# Designing a nanobody against lipoprotein NlpC

Target, lipoprotein NlpC from Gammaproteobacteria: MRMGLLFVVLLLVGCSHRAPPVNGRLSDSITVIAQLNDQLGSWRGTPYRYGGMSRKGVDCSGFVYLTFRDKFDLQLPRSTAAQSDIGTRISKEDLLPGDLVFFRTGSGENGLHVGIYDTDNAFIHASTSQGVIRSSLDNVYWRKVFWQARRI

Starting nanobody, numbered sequentially like the target: QVQLVESGGGVVQAGGSLRLSCAASGSGFKVKLMAWYRQAPGNVRRLVAAIIMSDGRANYEDSVRGRFTISRDNAENTVSLQMNSLKPEDTAIYYCNVLAWDLRLKELVSSWGQGTQVTVSS

Here is the predicted structure of the unmutated complex.
Amino acid sequence: MRMGLLFVVLLLVGCSHRAPPVNGRLSDSITVIAQLNDQLGSWRGTPYRYGGMSRKGVDCSGFVYLTFRDKFDLQLPRSTAAQSDIGTRISKEDLLPGDLVFFRTGSGENGLHVGIYDTDNAFIHASTSQGVIRSSLDNVYWRKVFWQARRI
Amino acid sequence: QVQLVESGGGVVQAGGSLRLSCAASGSGFKVKLMAWYRQAPGNVRRLVAAIIMSDGRANYEDSVRGRFTISRDNAENTVSLQMNSLKPEDTAIYYCNVLAWDLRLKELVSSWGQGTQVTVSS
Repeated sequence: MRMGLLFVVLLLVGCSHRAPPVNGRLSDSITVIAQLNDQLGSWRGTPYRYGGMSRKGVDCSGFVYLTFRDKFDLQLPRSTAAQSDIGTRISKEDLLPGDLVFFRTGSGENGLHVGIYDTDNAFIHASTSQGVIRSSLDNVYWRKVFWQARRI
Repeated sequence: QVQLVESGGGVVQAGGSLRLSCAASGSGFKVKLMAWYRQAPGNVRRLVAAIIMSDGRANYEDSVRGRFTISRDNAENTVSLQMNSLKPEDTAIYYCNVLAWDLRLKELVSSWGQGTQVTVSS
């Protein structure tokens, strides 16, 4: 009698339990839109400050970092360059609420800028000239400087 | 600018019910999403429920799911929050929020209500 049944049991243990999704809070666009709107309501008009991480001043990647930490319980890299390398590249036509949008502005952090896609072609960000605001991807300037989008 | 009128707050015993209402008024906008937030003393404001006005899709924070129901009247730009099986921990100021498309500016705009107190006594 050959004991072939023992080998099958060992193979099943490794496949039965997967870790839960890392960013499940972004899976519901209704909640993401509402949370981004609340974040903007609290932060609107906060002035831009290079390296800033507070209501006294915040930079573009700092605002993204704080928003994902405080609204979605997700820790992102702190710099714009590092944020531009995470997640999955998303075409502009496939944007969903919570996707990161990146720009080559020639100013700010190494000439790069980042915001968070909202809805209706809008995004929230810490603008170098206006502080924390909502802007449009259909705006001539933002359309010209758009670089890429990332889904976390 | 979109103006909000909230109503329906008050004091109720635990296990009771209240219905909050919020109407978005003004012209020249299309309401996209309405939501209820709440803020208990000493705490940050938190999302309770949100609804897409065009189709009625909604979502809720976990602690109110099954007890609270958000509904809308898209023709009247009105959202309601039916709160059943109320608990003392539901005591908070409840704020209505609107996200709307401004037809003249062609951009998203938002407004907050003044808040209405809900107190659940044990």

Every structure and every effect on binding described here comes from computer prediction, not from measurement.

## Round 1: L99V

What happens if Leu99 in the binder's CDR3 is shortened to valine?

Prediction: Binding is greatly reduced, so the starting design remains the template, the best design so far, on which each change is made.

Leu99 lightly brushes the target's Ile33, Asn37, Thr119 and Arg134. Valine rests against Asn37 alone, and the binder's Trp101 and Leu108 both lose contact with the target's Asp120. Leucine may act as a spacer that positions the rest of the loop.

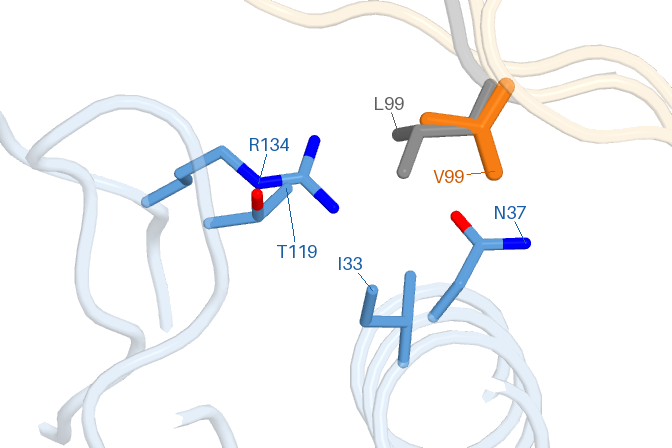
L99V beside the target's Ile33, Asn37, Thr119 and Arg134, with the old side chain gray, the new one orange and target residues blue. Dashes in these pictures mark polar contacts in a single prediction; the text follows the consensus of the predictions, so the two can differ.

## Round 2: L99K

Would a long, positively charged lysine suit the same position?

Prediction: The change is expected to hurt severely, and Leu99 stays.

Leucine's light contacts have no counterpart to compare, because the lysine variant cannot be placed on the target with confidence. A charge confined near the target's hydrophobic Ile33 and positive Arg134 is a plausible cause.

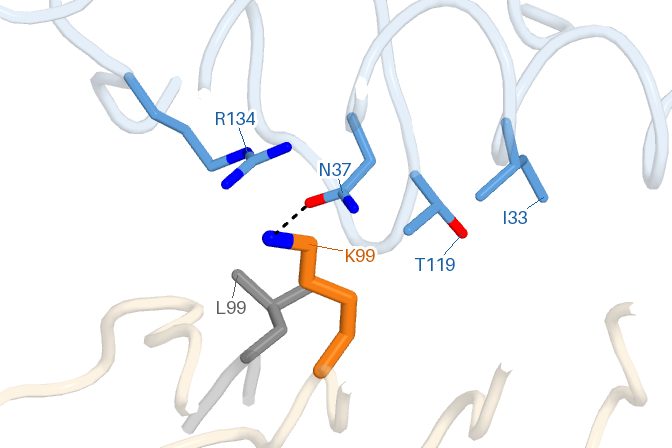
L99K with the target's Ile33, Asn37, Thr119 and Arg134.

## Round 3: K32Q

Can neutral glutamine stand in for Lys32 in the binder's CDR1?

Prediction: Binding is sharply reduced, and the template keeps its lysine.

Lys32 forms a salt bridge with Asp120, in a loop of the target. Glutamine still reaches that aspartate but offers only a hydrogen bond, which suggests that the charge itself matters.

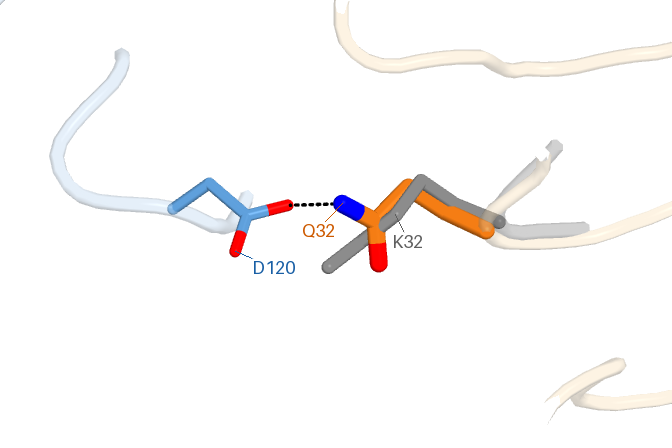
K32Q with the target's Asp120.

## Round 4: I51E

How does the design respond to glutamate in place of Ile51 in the binder's CDR2?

Prediction: Binding is reduced, so the change is dropped.

Either residue only grazes the target's Ile30, yet with glutamate the binder's Trp101 and Leu108 lose contact with the target's Asp120. Position 51 usually faces a nanobody's hydrophobic core, where a charge could disturb the support for the binding loops.

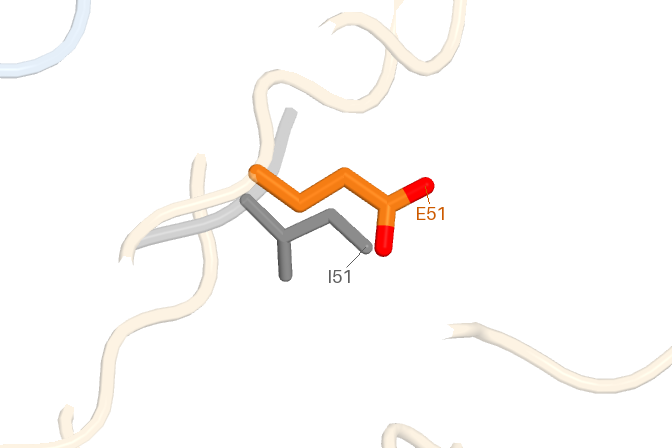
I51E, with no target residue near enough to be drawn.

## Round 5: I52M

What does methionine do in place of the neighboring Ile52?

Prediction: Binding is improved, and Met52 joins the template.

Both side chains lie against Ile30 on the target's helix, but with methionine present the binder's Leu33 reaches Ile30 too. A flexible, unbranched side chain may let this hydrophobic cluster settle more closely.

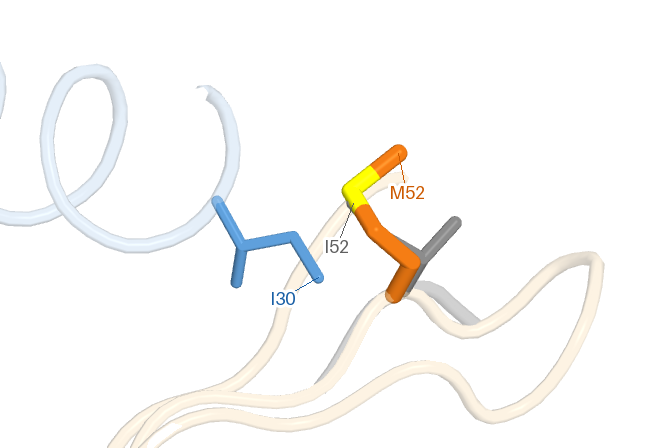
I52M with the target's Ile30.

## Round 6: S110D

Does a negative charge suit the place of Ser110 in the binder's CDR3?

Prediction: The change is expected to help, and the template now carries Asp110 alongside Met52.

Serine makes a hydrogen bond to the target's Asn37. Aspartate trades it for salt bridges with the target's Arg44 and Arg134, and pairing with these positive charges probably explains the gain. The binder's Leu108 also comes to rest on the target's Ala122, and its Trp112 on the target's Gly41.

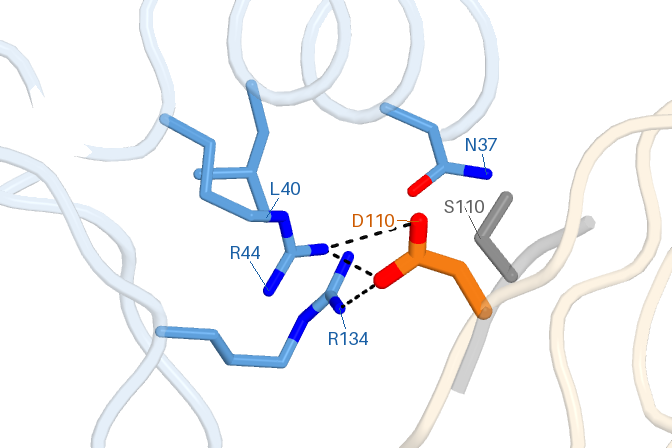
S110D with the target's Asn37, Leu40, Arg44 and Arg134.

## Round 7: K32R

What if the binder's Lys32 becomes arginine?

Prediction: Binding is essentially unchanged, so Lys32 is retained.

Arginine preserves the salt bridge to the target's Asp120 and also lies against that residue. Taken with the glutamine result, this points to positive charge as the requirement, with either side chain able to supply it.

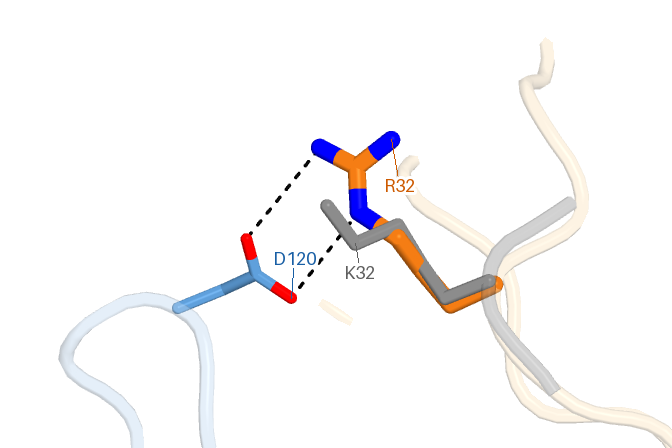
K32R with the target's Asp120.

## Round 8: L108F

How does an aromatic ring fare in place of Leu108 in the binder's CDR3?

Prediction: Binding is reduced, and leucine remains.

Leucine sits against the target's Thr119, Asp120 and Ala122. Phenylalanine keeps these and adds Arg134, while the binder's Leu33 and Leu99 gain contact with the target's Ala34 and Asn37, respectively.

However, the binder's Tyr37 stops resting on the target's Ala34, its Asn59 loses a hydrogen bond to the target's Thr31, and its Trp101 leaves the target's Asp120. The ring seems to fit at the cost of shifting the wider interface.

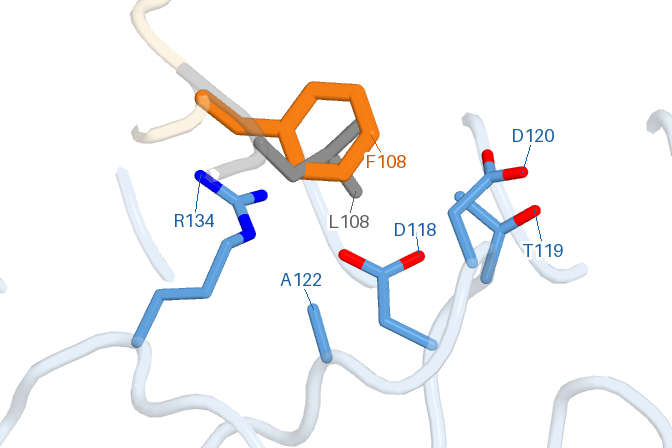
L108F with the target's Asp118, Thr119, Asp120, Ala122 and Arg134.

## Round 9: K30S

Does it matter if Lys30 in the binder's CDR1 shrinks to serine?

Prediction: Binding is about the same, and the template stays as it is.

Neither residue has a lasting contact with the target. The binder's Leu99 settles against the target's Asn37, without evident benefit. Unlike Lys32, this lysine has no steady charged partner across the interface, which may be why it is dispensable.

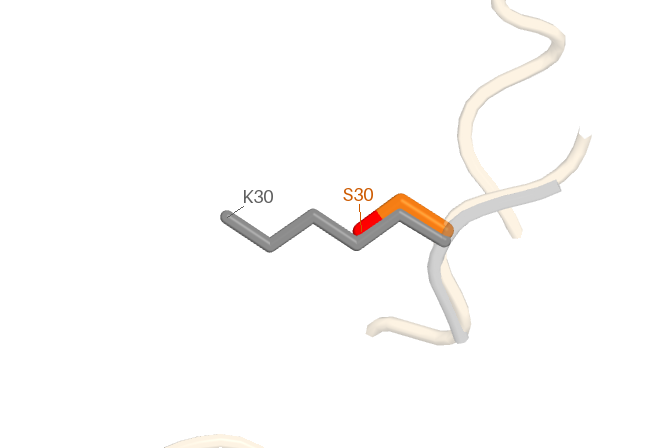
K30S, with no target residue within drawing range.

## Round 10: S54R

What comes of replacing Ser54 in the binder's CDR2 with arginine?

Prediction: Binding is effectively unchanged, so Ser54 is kept.

Serine makes no consistent contact with the target, and the much longer arginine finds none either. Added positive charge apparently does little without a partner in reach.

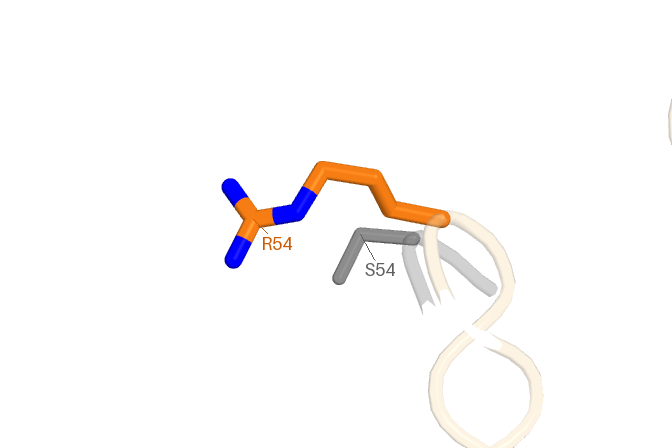
S54R, with no target residue close enough to appear.

## Round 11: L99Y

Can the binder's position 99 make use of tyrosine's ring and hydroxyl group?

Prediction: The change is expected to hurt badly, and it is not carried forward.

Leucine only skims the target's Ile33, Asn37, Asp118, Thr119 and Arg134. Tyrosine presses against all of them and forms hydrogen bonds to Asp118 and Arg134. Meanwhile the binder's Leu47, Leu108 and Trp112 lose contact with the target's Gln35, Asp120 and Gly41, respectively.

The ring may wedge the two surfaces apart. A residue can look better connected while the design as a whole fares worse.

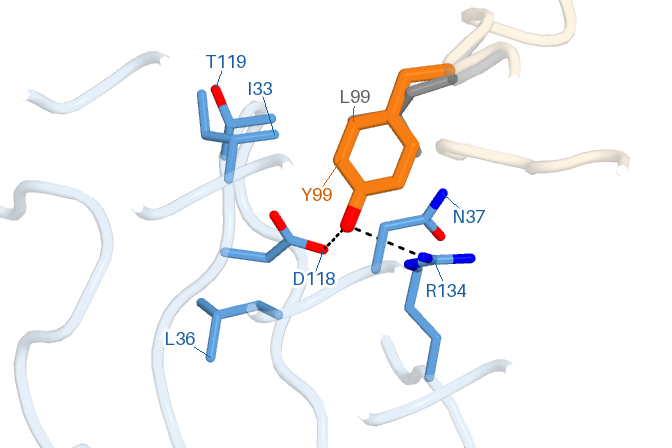
L99Y with the target's Ile33, Leu36, Asn37, Asp118, Thr119 and Arg134.

## Round 12: I51L

What if the binder's Ile51 becomes its isomer, leucine?

Prediction: Binding is more or less unchanged, and Ile51 stays.

The marginal contact with the target's Ile30 persists, and the binder's Leu99 moves against the target's Asn37. Tolerance of leucine but not glutamate fits a structural position that needs hydrophobic character more than an exact shape.

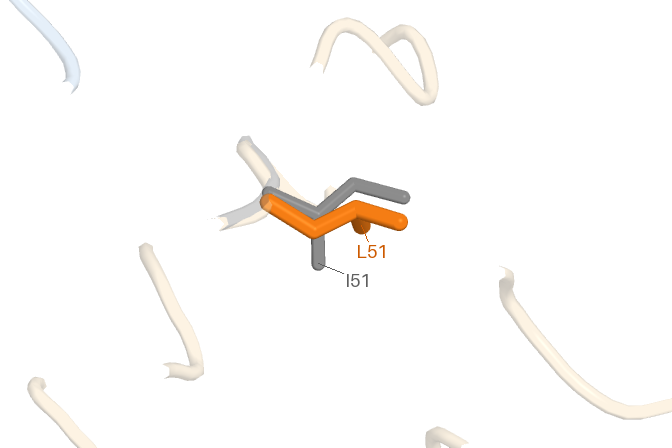
I51L, with no target residue near enough to be shown.

## Round 13: L99P

How does proline behave in place of the binder's Leu99?

Prediction: Binding is greatly reduced, so the template keeps leucine.

Leucine fits lightly between the target's helix and strands, whereas the proline variant yields no reliable bound arrangement. Proline restricts the backbone and removes an amide hydrogen, which could distort CDR3. Together with valine, lysine and tyrosine, it suggests that this site needs leucine's particular size, shape and neutrality.

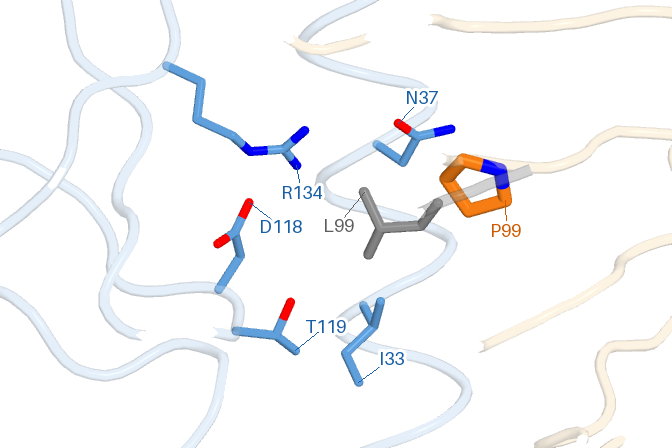
L99P with the target's Ile33, Asn37, Asp118, Thr119 and Arg134.

## Round 14: V109G

What follows if Val109 in the binder's CDR3 loses its side chain and becomes glycine?

Prediction: Binding is virtually unchanged, and the change is left out.

Valine and glycine both make only glancing contact with the target's Arg134. Although this side chain lies between the binder's well-connected Leu108 and Asp110, it seems to contribute little.

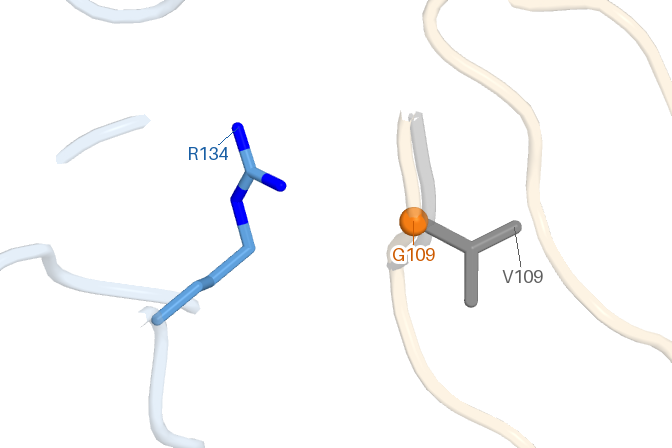
V109G with the target's Arg134.

## Round 15: M52W

What does bulky tryptophan do in place of the binder's Met52?

Prediction: Binding is about the same, so Met52 remains.

Tryptophan maintains the contact with the target's Ile30 and extends to its Ile33. This hydrophobic patch appears to have room for a large side chain, but the extra contact brings no predicted advantage over methionine.

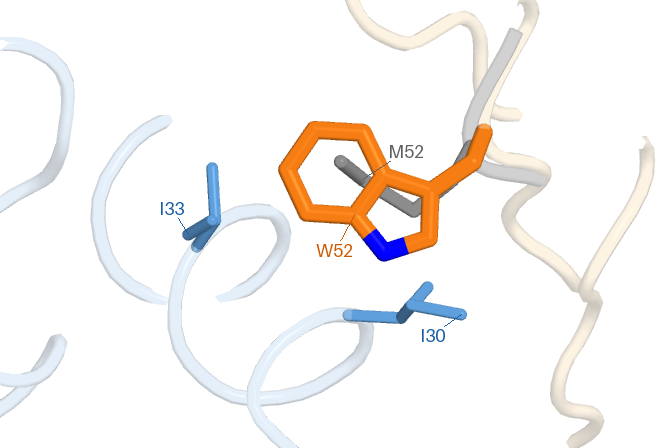
M52W with the target's Ile30 and Ile33.

## Round 16: A58F

Does it make a difference if Ala58 in the binder's CDR2 grows to phenylalanine?

Prediction: Binding is essentially unchanged, and the template keeps alanine.

Phenylalanine, like alanine, scarcely reaches the target's Ile30. The added ring probably points away from the interface.

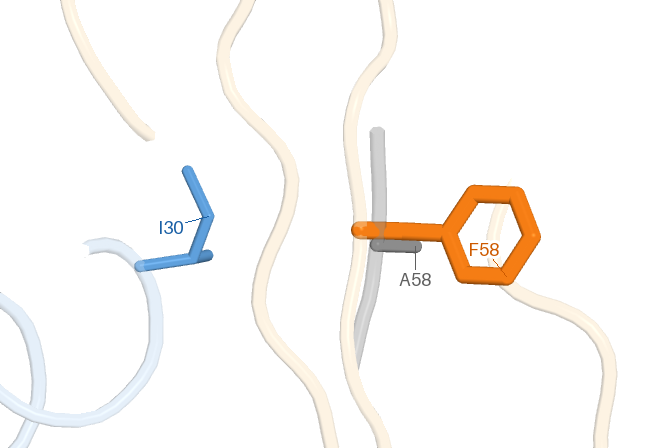
A58F with the target's Ile30.

## The final design

The best design overall carries I52M and S110D. Its predicted binding is improved over the start, and its interface is modelled with confidence.

Final sequence: QVQLVESGGGVVQAGGSLRLSCAASGSGFKVKLMAWYRQAPGNVRRLVAAIMMSDGRANYEDSVRGRFTISRDNAENTVSLQMNSLKPEDTAIYYCNVLAWDLRLKELVDSWGQGTQVTVSS

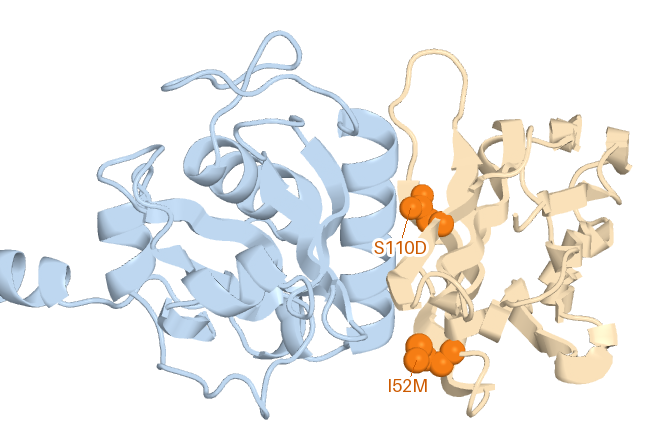
The final complex, with the target pale blue, the binder pale orange and the side chains that differ from the start shown as orange spheres.

## What NlpC wants from a binder

The predictions favor complementary charges at specific sites. The target's Asp120 calls for lysine or arginine at binder position 32, and its Arg44 and Arg134 are well served by aspartate at binder position 110.

They also favor hydrophobic cover for the target's Ile30 and Ile33, supplied by the binder's Leu33 and Met52, with tryptophan comparable at position 52. Leucine is the preferred residue among those tried at binder positions 99 and 108, and position 51 is best kept hydrophobic.

Other modelled contacts were never changed directly, so their individual worth is unknown. The binder's framework residues Tyr37, Arg45, Leu47 and Trp112 line the target's helix from Thr31 to Gly41, with Arg45 forming a salt bridge to the target's Asp38. The binder's Asn59 hydrogen bonds to the target's Asp28 and Thr31, and its Asn97 to the target's Asn37. Its Arg57 and Trp101 rest on the target's Ile30 and Asp120, respectively.

In the binder, the predictions argue against neutralizing position 32, placing an acid at 51, replacing Leu99 or putting a ring at 108. The changes tried at positions 30, 54, 58 and 109 make little difference. Extra contacts at one residue are a poor guide, and the favored designs are those that also keep the rest of the interface seated.